Client: The target is the sulfur reduction protein DsrE from Nitrospirales.

Target sequence: MKNILYICTKNQYDWNSFIPEPAPSQSEMDLSVLLIQNGLSLPHIPTSQVFVLGHEGERGEDSIPYEPISYQGFLEKIFLADLALVI

Starting antibody Fv: VH: QVQLQQSGPRLVRPSQTLSLTCAISGDTSKFSSKTVSWIRQSPSRGLEWLGRTRYDSSWKDDYAVSVKSRITVNPDTSRNQFTLQLNSVTPEDTALYYCARLERGEYGRGGAFAYWGQGTLVTVSS VL: QSALTQPASVSGSPGQSITISCTGTSSNIGKFDFVSWYQQHPDKAPKVLLYEVNQRPSGVSSRFSGSKSGNTASLTISGLQAEDQADYHCSSRASRFIVVFGGGTKLTVL

The predicted pose of the binder on its target:
Amino acid sequence: MKNILYICTKNQYDWNSFIPEPAPSQSEMDLSVLLIQNGLSLPHIPTSQVFVLGHEGERGEDSIPYEPISYQGFLEKIFLADLALVI
Amino acid sequence: QVQLQQSGPRLVRPSQTLSLTCAISGDTSKFSSKTVSWIRQSPSRGLEWLGRTRYDSSWKDDYAVSVKSRITVNPDTSRNQFTLQLNSVTPEDTALYYCARLERGEYGRGGAFAYWGQGTLVTVSS
Amino acid sequence: QSALTQPASVSGSPGQSITISCTGTSSNIGKFDFVSWYQQHPDKAPKVLLYEVNQRPSGVSSRFSGSKSGNTASLTISGLQAEDQADYHCSSRASRFIVVFGGGTKLTVL
């Protein structure tokens, strides 16, 4: 099992380029996505594990349908990932 | 494929605690990245979202206001399961209880409850 | 009392179109485009019918369509069939963490 974290900064990706390792039947990918910058505008994300950094200003946060995580939670995800990439 | 298997008693006396368990299988992600919502259904009230717990450095709780004073959702990492506890039950808590998992990806940015447990009919009666 | 208001029942004949309403407030349906509809047959768990107001998951018939205006979302079933006899539930976000449901609508196919 590989724990992968993509930190997404752009509003468009070819997701096939970034999901290289569902090895047939023998390993699975645990994909998490953190959205920053233009990544907040992504229309399609191939995982339910989608996060944004939590900030003050709760009104703006209510319009974003993703789980907020704290900075501590974000650092923990980076530390525990087998692969963490800014893309 | 994700599957949700429920267990727990079907009859609970008034004033006691209702306790139900939802076990998750078919998902190889870390348990801390998993969650389920508890949802109940009755003829008079329809579906009612009750709450969930989620992990962000520690377990954080999101509960419906209507039950917030009586509900606890506990994670059990060793068994890949979540347990609902609803204290001080009355006959109005008689309902069909589900655990359900919100999925995004194929269900858009807001997600939808795509995976449901089989349901547990709990009767609260003397 | 449900957070979203649906009619308790609706009926129609095979081949007709029917519409089920789901009325909320400016804090839920009026604020978010995250309205979902679920179909539930007897003794079965709900099944996703629509998400994001009007989007159909793979495998859901194009006879099912959705719309939203102001604080009211609508599910329309065209070409009504006997198998459409079921309960229908709407849901909406009420915040990023909180989901609310309607009271449900029983559809009878005459």
């Amino acid at each position: 099992m590989k724990n992968i974290l993509y930190i997404c900064t752009k509003n468009q990706y070819d997701w096939n380029s970034f999901i290289p390792e569902p090895a047939p039947s023998q390993s699975e990918m645990d994909l998490s996505v953190l959205l920053i910058q233009n990544g907040l505008s992504l229309p399609h994300i191939p995982t339910s594990q989608v996060f944004v950094l939590g900030h003050e200003g709760e009104r703006g946060e209510d319009s974003i349908p993703y789980e907020p995580i704290s900075y501590q939670g974000f650092l923990e995800k980076i530390f525990l990932a087998d692969l963490a990439l800014v893309i | 494929q994700v599957q949700l298997q429920q267990s727990g008693p079907r009859l609970v006396r008034p004033s006691q605690t209702l306790s139900l368990t939802c076990a998750i299988s078919g998902d190889t992600s870390k348990f801390s990245s998993k969650t389920v919502s508890w949802i109940r259904q009755s003829p008079s009230r329809g579906l009612e979202w009750l709450g969930r717990t989620r992990y962000d450095s520690s377990w954080k709780d999101d509960y419906a206001v209507s039950v917030k004073s009586r509900i606890t959702v506990n994670p059990d990492t060793s068994r890949n399961q979540f347990t609902l506890q609803l204290n001080s039950v009355t006959p109005e808590d008689t309902a069909l209880y589900y655990c359900a998992r919100l999925e995004r990806g194929e269900y858009g940015r807001g997600g939808a409850f795509a995976y449901w447990g089989q349901g547990t009919l709990v009767t609260v009666s003397s | 009392q449900s957070a979203l208001t649906q009619p308790a029942s609706v009926s129609g004949s095979p081949g007709q179109s029917i519409t089920i309403s789901c009325t909320g407030t400016s804090s839920n349906i009026g604020k978010f485009d995250f309205v979902s509809w679920y179909q539930q047959h007897p003794d079965k768990a709900p099944k996703v019918l629509l998400y994001e107001v009007n989007q159909r998951p793979s495998g859901v018939s194009s006879r099912f369509s959705g719309s939203k205006s102001g604080n009211t979302a609508s599910l329309t079933i065209s070409g009504l069939q006997a198998e459409d006899q079921a309960d229908y539930h709407c849901s909406s976000r009420a915040s990023r963490f909180i989901v609310v449901f309607g009271g449900g609508t029983k559809l009878t196919v005459l």

Consultant: Every structure and binding outcome discussed here is computed, not measured.

Client: Numbering sequentially along each chain, the first candidate is Thr28Ser in the heavy chain (HC). This CDR-H1 threonine rests against target Glu28 and hydrogen-bonds to it. Is the mutation predicted to strengthen binding?

Consultant: No, it is probably neutral, so the starting design remains our reference. Serine gives up Glu28 and only grazes target Met1, which suggests that the threonine's contact contributes little.

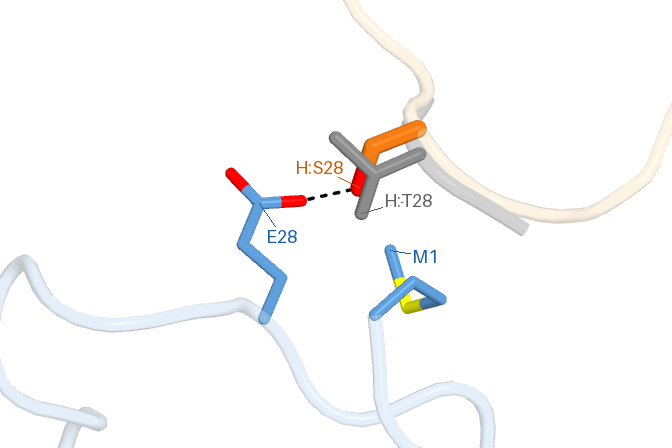
HC Thr28Ser near target Met1 and Glu28, with the old side chain gray, the new one orange and target residues blue. The close-ups each come from a single predicted structure, whose polar contacts are dashed; the description keeps to bonds found in a majority of the models.

Client: HC Tyr55, in CDR-H2, lies against target Glu76 and hydrogen-bonds to it. Quick check on Tyr55Glu: gain, loss or wash?

Consultant: A predicted gain, and this becomes the reference. The glutamate has no stable target contact, but the pose shifts. HC Ser29 gains hydrogen bonds to target Asp30 and Gln49, and HC Phe31 meets target Asn3, while HC Asp56 and Ser57 lose some packing. The benefit may come from this repositioning.

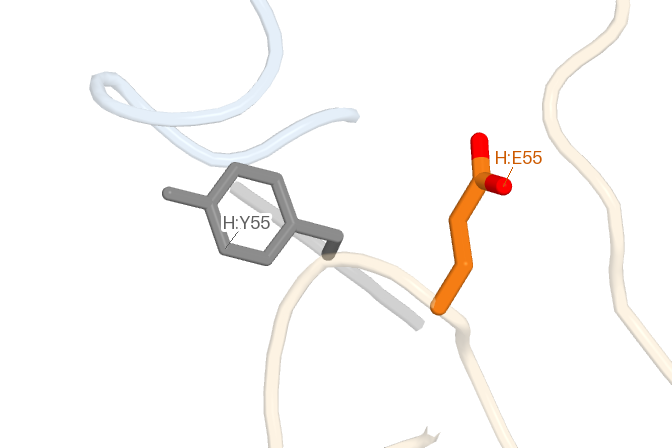
HC Tyr55Glu, with the old binder laid onto the new pose and no target residue close enough to draw.

Client: In the light chain (LC), Phe97 of CDR-L3 sits against target Arg59 and Pro68. Does Phe97Gln disrupt the modelled association?

Consultant: Yes, severely, so phenylalanine stays. No reliable binding arrangement emerges. A plausible reason is that a flexible, polar glutamine cannot replace an aromatic face against the proline ring and the arginine side chain.

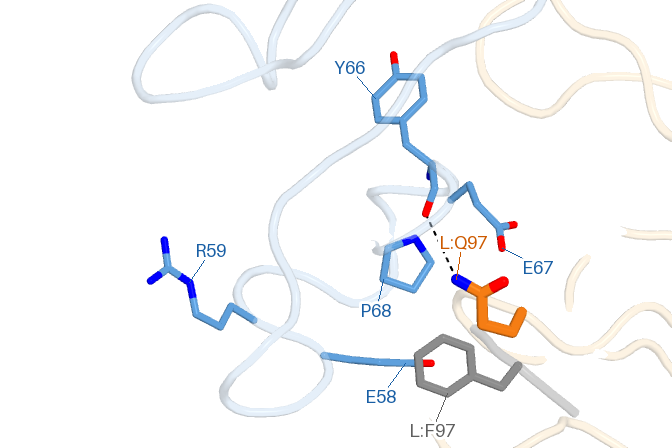
LC Phe97Gln with target Arg59, Pro68 and their neighbours.

Client: HC Asp56, in CDR-H2, only brushes target Ser70 and Gly73 in the reference. True or false: Asp56Thr would boost predicted affinity.

Consultant: False; predicted affinity goes down, and we keep aspartate. Threonine just reaches target Pro68. Meanwhile HC Arg54 loses its salt bridge to target Glu67 and its hydrogen bond to the Pro68 backbone, and HC Trp59 leaves target Ile69. The branched side chain may unsettle the surrounding loop.

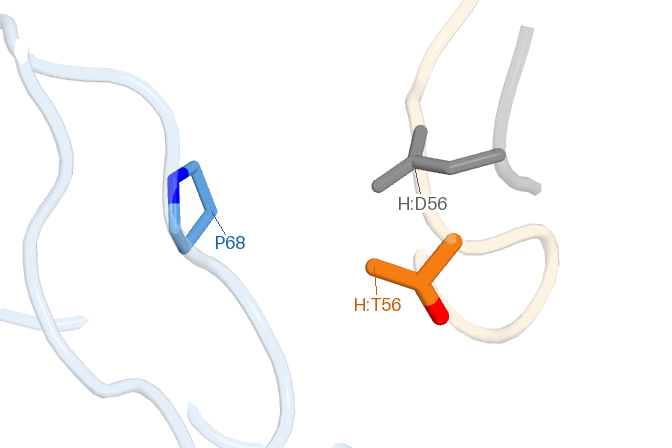
HC Asp56Thr beside target Pro68.

Client: LC Ile98, in CDR-L3, makes glancing contact with target Arg59. Is Ile98Thr expected to strengthen binding?

Consultant: No, it is expected to weaken it, and the reference stands. Threonine has no lasting target contact, and LC Arg96 loses its hydrogen bond to the backbone of target Ile64. Isoleucine's nonpolar bulk may help position the loop.

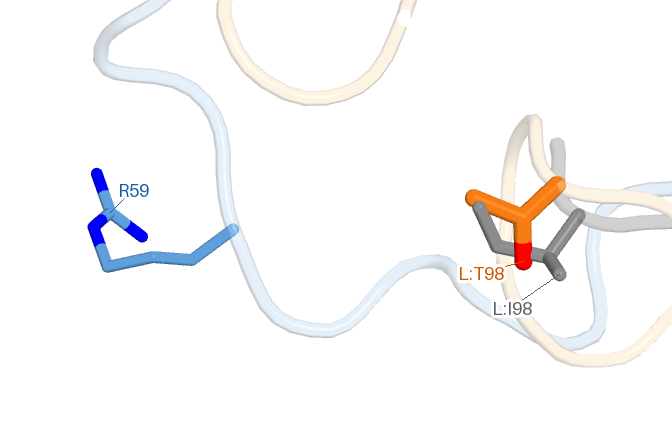
LC Ile98Thr beside target Arg59.

Client: Next, HC Glu55Tyr restores the tyrosine, together with HC Glu103Asp in CDR-H3. Neither glutamate touches the target consistently. Gain, loss or wash?

Consultant: A predicted loss, so both glutamates stay. HC Asp103 hydrogen-bonds to target Ser48, and HC Tyr55 skims target Glu76. The pose shifts, recovering some starting contacts but pulling HC Phe31 off target Asn3 and Ile4, and HC Ser29 off target Asp30. That fits the earlier preference for glutamate at HC 55, although this pair does not separate the two effects.

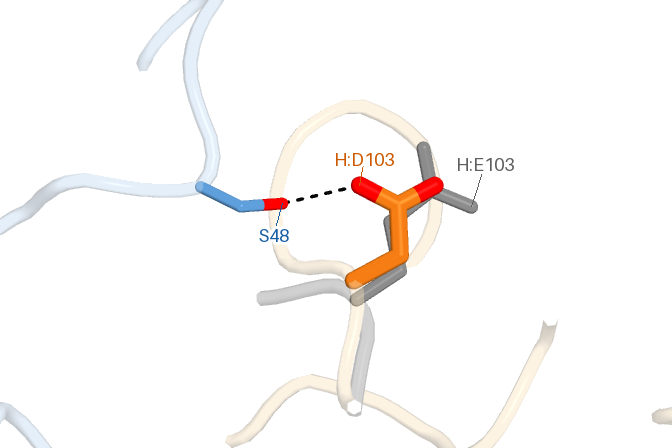
HC Glu103Asp beside target Ser48.

Client: HC Tyr107, in CDR-H3, lies against target His44 and Ile45 and hydrogen-bonds to the histidine. Does Tyr107Ile disrupt association in the model?

Consultant: Yes, modelled association weakens, and tyrosine is retained. Isoleucine makes no persistent contact, probably because it lacks the ring's reach and the hydroxyl. CDR-H2 gains some contacts and loses others, and the HC Phe31 backbone loses a hydrogen bond to target Lys77.

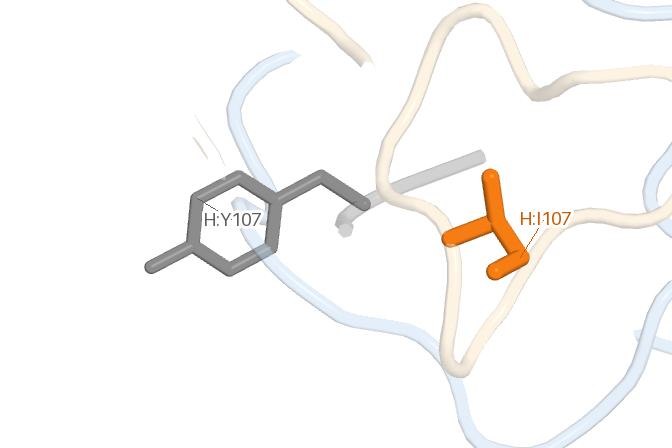
HC Tyr107Ile, with no target residue close enough to draw.

Client: In CDR-H1, HC Lys30 lightly touches target Asn3, Asp30 and Leu80. HC Phe31 nestles among target Asn3, Ile4, Asp30, Ser32, Lys77, Leu80 and Ala81. True or false: Lys30Val with Phe31Asp would raise computed affinity.

Consultant: False; computed affinity falls sharply, and neither is kept. The candidate has no dependable pose. Putting a small, charged side chain into the ring's partly nonpolar site, near target Asp30, looks costly, but the valine could also contribute.

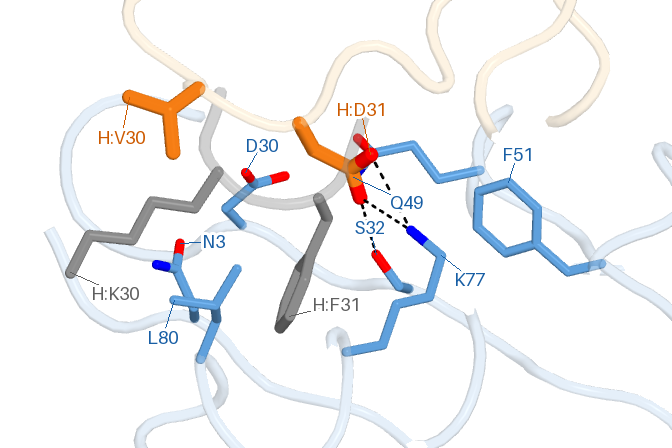
HC Lys30Val and Phe31Asp with target residues including Asn3, Asp30, Ser32, Lys77 and Leu80.

Client: HC Ser33 in CDR-H1 grazes target Phe51, and HC Arg52 in CDR-H2 forms a salt bridge with target Glu67. Are Ser33Met and Arg52Lys together predicted to strengthen binding?

Consultant: No, predicted binding is much weaker, so the reference holds. The antibody cannot be placed with confidence. Lysine keeps the charge but may miss arginine's bonding geometry, and methionine may crowd the interface. Either could be responsible.

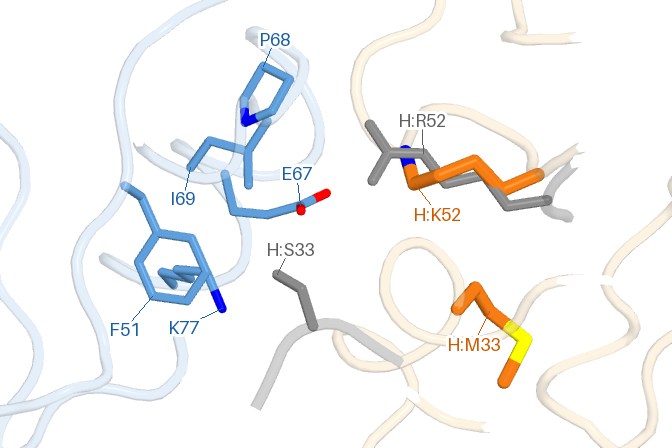
HC Ser33Met and Arg52Lys laid onto the reference pose, near target Phe51, Glu67 and Lys77.

Client: In CDR-H3, HC Arg104 forms a salt bridge with target Glu67 and hydrogen-bonds to the backbone of target Pro65. HC Glu106 has no regular partner on the target. Arg104Asn plus Glu106Ile: gain, loss or wash?

Consultant: A large predicted gain, and both join HC Glu55 in the new reference. HC Asn104 settles against target Tyr66, and HC Ile106 against target Pro46 and Thr47. HC Glu55 now engages target Phe51 and Glu67, although HC Arg54 loses its bonds to target Glu67 and Pro68. Trading an unpaired charge for nonpolar packing plausibly helps, but neither mutation can take the credit alone.

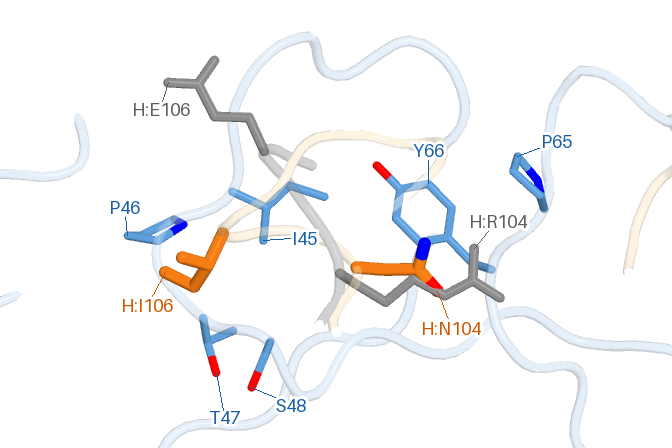
HC Arg104Asn and Glu106Ile with target Pro46, Thr47, Pro65, Tyr66 and nearby residues.

Client: HC Asp56 now contacts target Ile69 and hydrogen-bonds to the side chain and backbone of target Ser70. LC Arg93, in CDR-L3, leans on target Pro65. Do HC Asp56Asn and LC Arg93Leu disrupt predicted association?

Consultant: Yes, badly, and both are dropped. With no trustworthy pose, the cause is uncertain. Asparagine removes a charge and turns a hydrogen-bond acceptor into a donor, which may not suit target Ser70, while leucine may disturb CDR-L3.

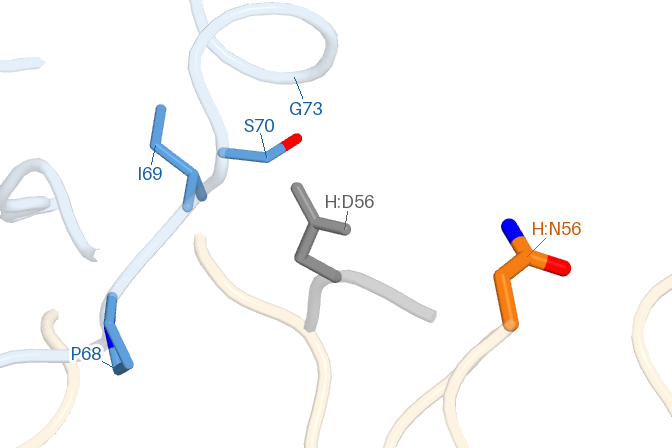
HC Asp56Asn laid onto the reference pose, with target Pro68, Ile69, Ser70 and Gly73.

Client: LC Lys31, in CDR-L1, makes a salt bridge with target Asp62. True or false: Lys31Val would boost expected affinity.

Consultant: False; expected affinity drops steeply, so lysine stays. No convincing complex is predicted. Valine has neither the charge nor the reach to pair with the aspartate, which suggests that this bridge helps anchor the target's acidic loop.

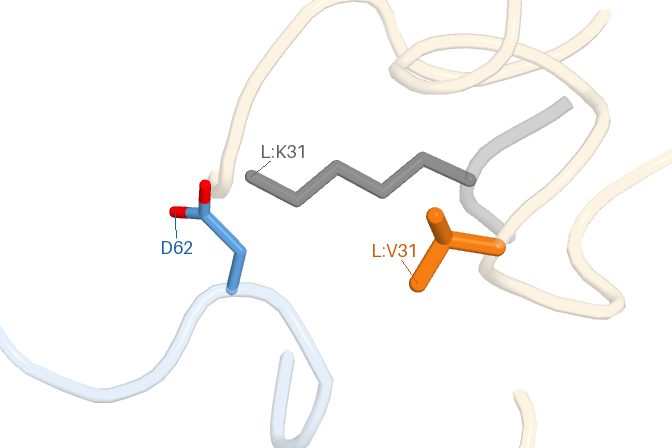
LC Lys31Val laid onto the reference pose, beside target Asp62.

Client: HC Ser58, in CDR-H2, just brushes target Ser70. Is Ser58Leu predicted to tighten binding?

Consultant: No, it is probably neutral, and the reference is unchanged. Leucine fits against target Gly54 to Glu56 and Pro68 to Ser70, with a hydrogen bond between its backbone and that of Pro68. Its neighbours also gain contacts, but HC Glu55 lets go of target Phe51 and Glu67. The gains and losses appear to cancel.

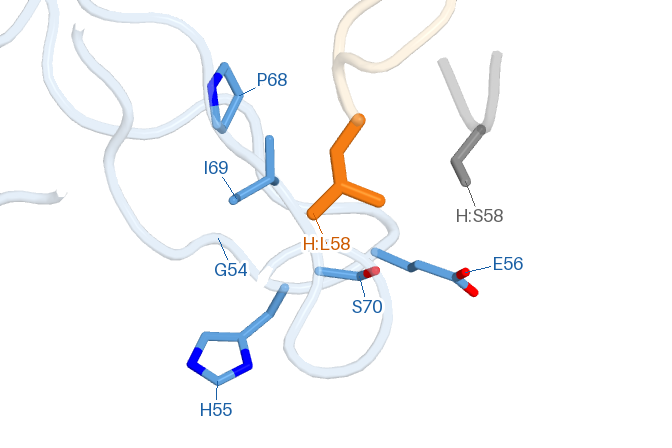
HC Ser58Leu with target Gly54, His55, Glu56, Pro68, Ile69 and Ser70.

Client: HC Asn104 rests on target Tyr66, and LC Phe34, in CDR-L1, on target Ser63 and Pro65. What about HC Asn104Leu with LC Phe34Ser: gain, loss or wash?

Consultant: A predicted loss, so neither carries forward. Leucine keeps target Tyr66 and adds Ser48, but the new serine has no firm contact. HC Lys30, Glu55 and Asp56 also lose packing. Removing the ring from target Pro65 is a plausible cause, though the leucine may share the blame.

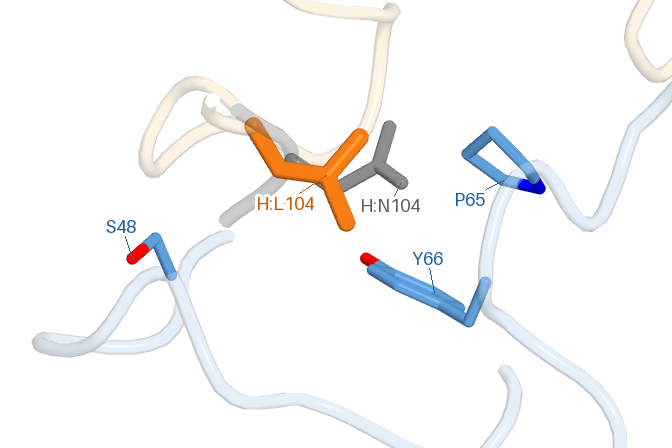
HC Asn104Leu with target Ser48, Pro65 and Tyr66.

Client: HC Arg109, in CDR-H3, lies against target Tyr66 and hydrogen-bonds to the target backbone at Leu40 and Ser63. Does Arg109Asn disrupt the modelled association?

Consultant: Yes, greatly, and arginine stays. Asparagine holds no steady contact, probably being too short to span those sites. HC Ile106 also leaves target Pro46, and LC Lys31 and Phe32 both lose target Asp62, so the arginine may brace the interface across both chains.

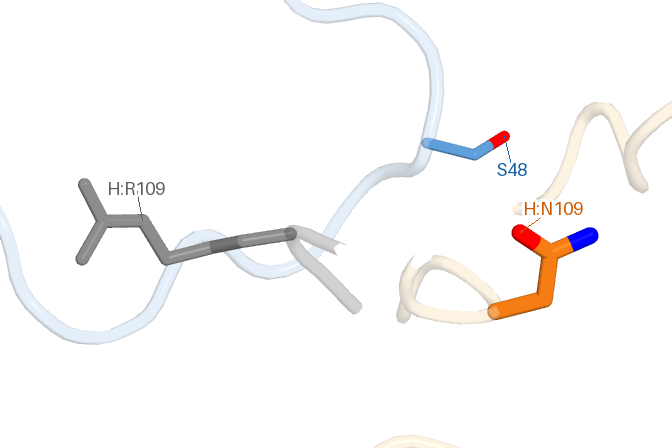
HC Arg109Asn near target Ser48.

Client: Which design comes out best overall?

Consultant: The one carrying HC Tyr55Glu, Arg104Asn and Glu106Ile. It is predicted to bind far better than the start, with moderate confidence in its interface.

Final sequence: VH: QVQLQQSGPRLVRPSQTLSLTCAISGDTSKFSSKTVSWIRQSPSRGLEWLGRTREDSSWKDDYAVSVKSRITVNPDTSRNQFTLQLNSVTPEDTALYYCARLENGIYGRGGAFAYWGQGTLVTVSS VL: QSALTQPASVSGSPGQSITISCTGTSSNIGKFDFVSWYQQHPDKAPKVLLYEVNQRPSGVSSRFSGSKSGNTASLTISGLQAEDQADYHCSSRASRFIVVFGGGTKLTVL

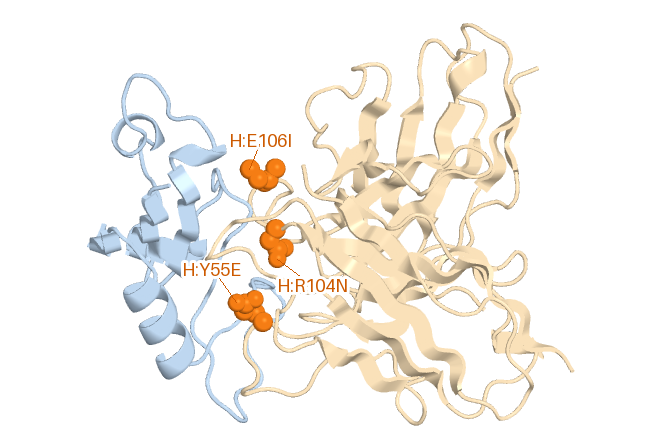
The final complex, with the target pale blue, the binder pale orange and the side chains changed from the start as orange spheres.

Client: So what does this target want from a binder?

Consultant: The predictions favor long, positive side chains at LC 31, facing target Asp62, and HC 109, reaching the target backbone, plus an aromatic ring at LC 97 against target Pro68. Single mutations support each strongly. They also favor glutamate over tyrosine at HC 55 and, as judged in an earlier reference, HC Asp56, HC Tyr107 and LC Ile98.

Paired mutations give less certain support to HC Asn104 with nonpolar Ile106, covering target Tyr66 and Pro46. The same goes for HC Phe31 between the target's strands and helix, LC Phe34 on target Pro65, and HC Arg52 opposite target Glu67.

The predictions argue against shortening the positive anchors or replacing those phenylalanines with polar residues. They also caution against judging by contact alone, since lightly touching residues can matter and extra packing can displace what is already there.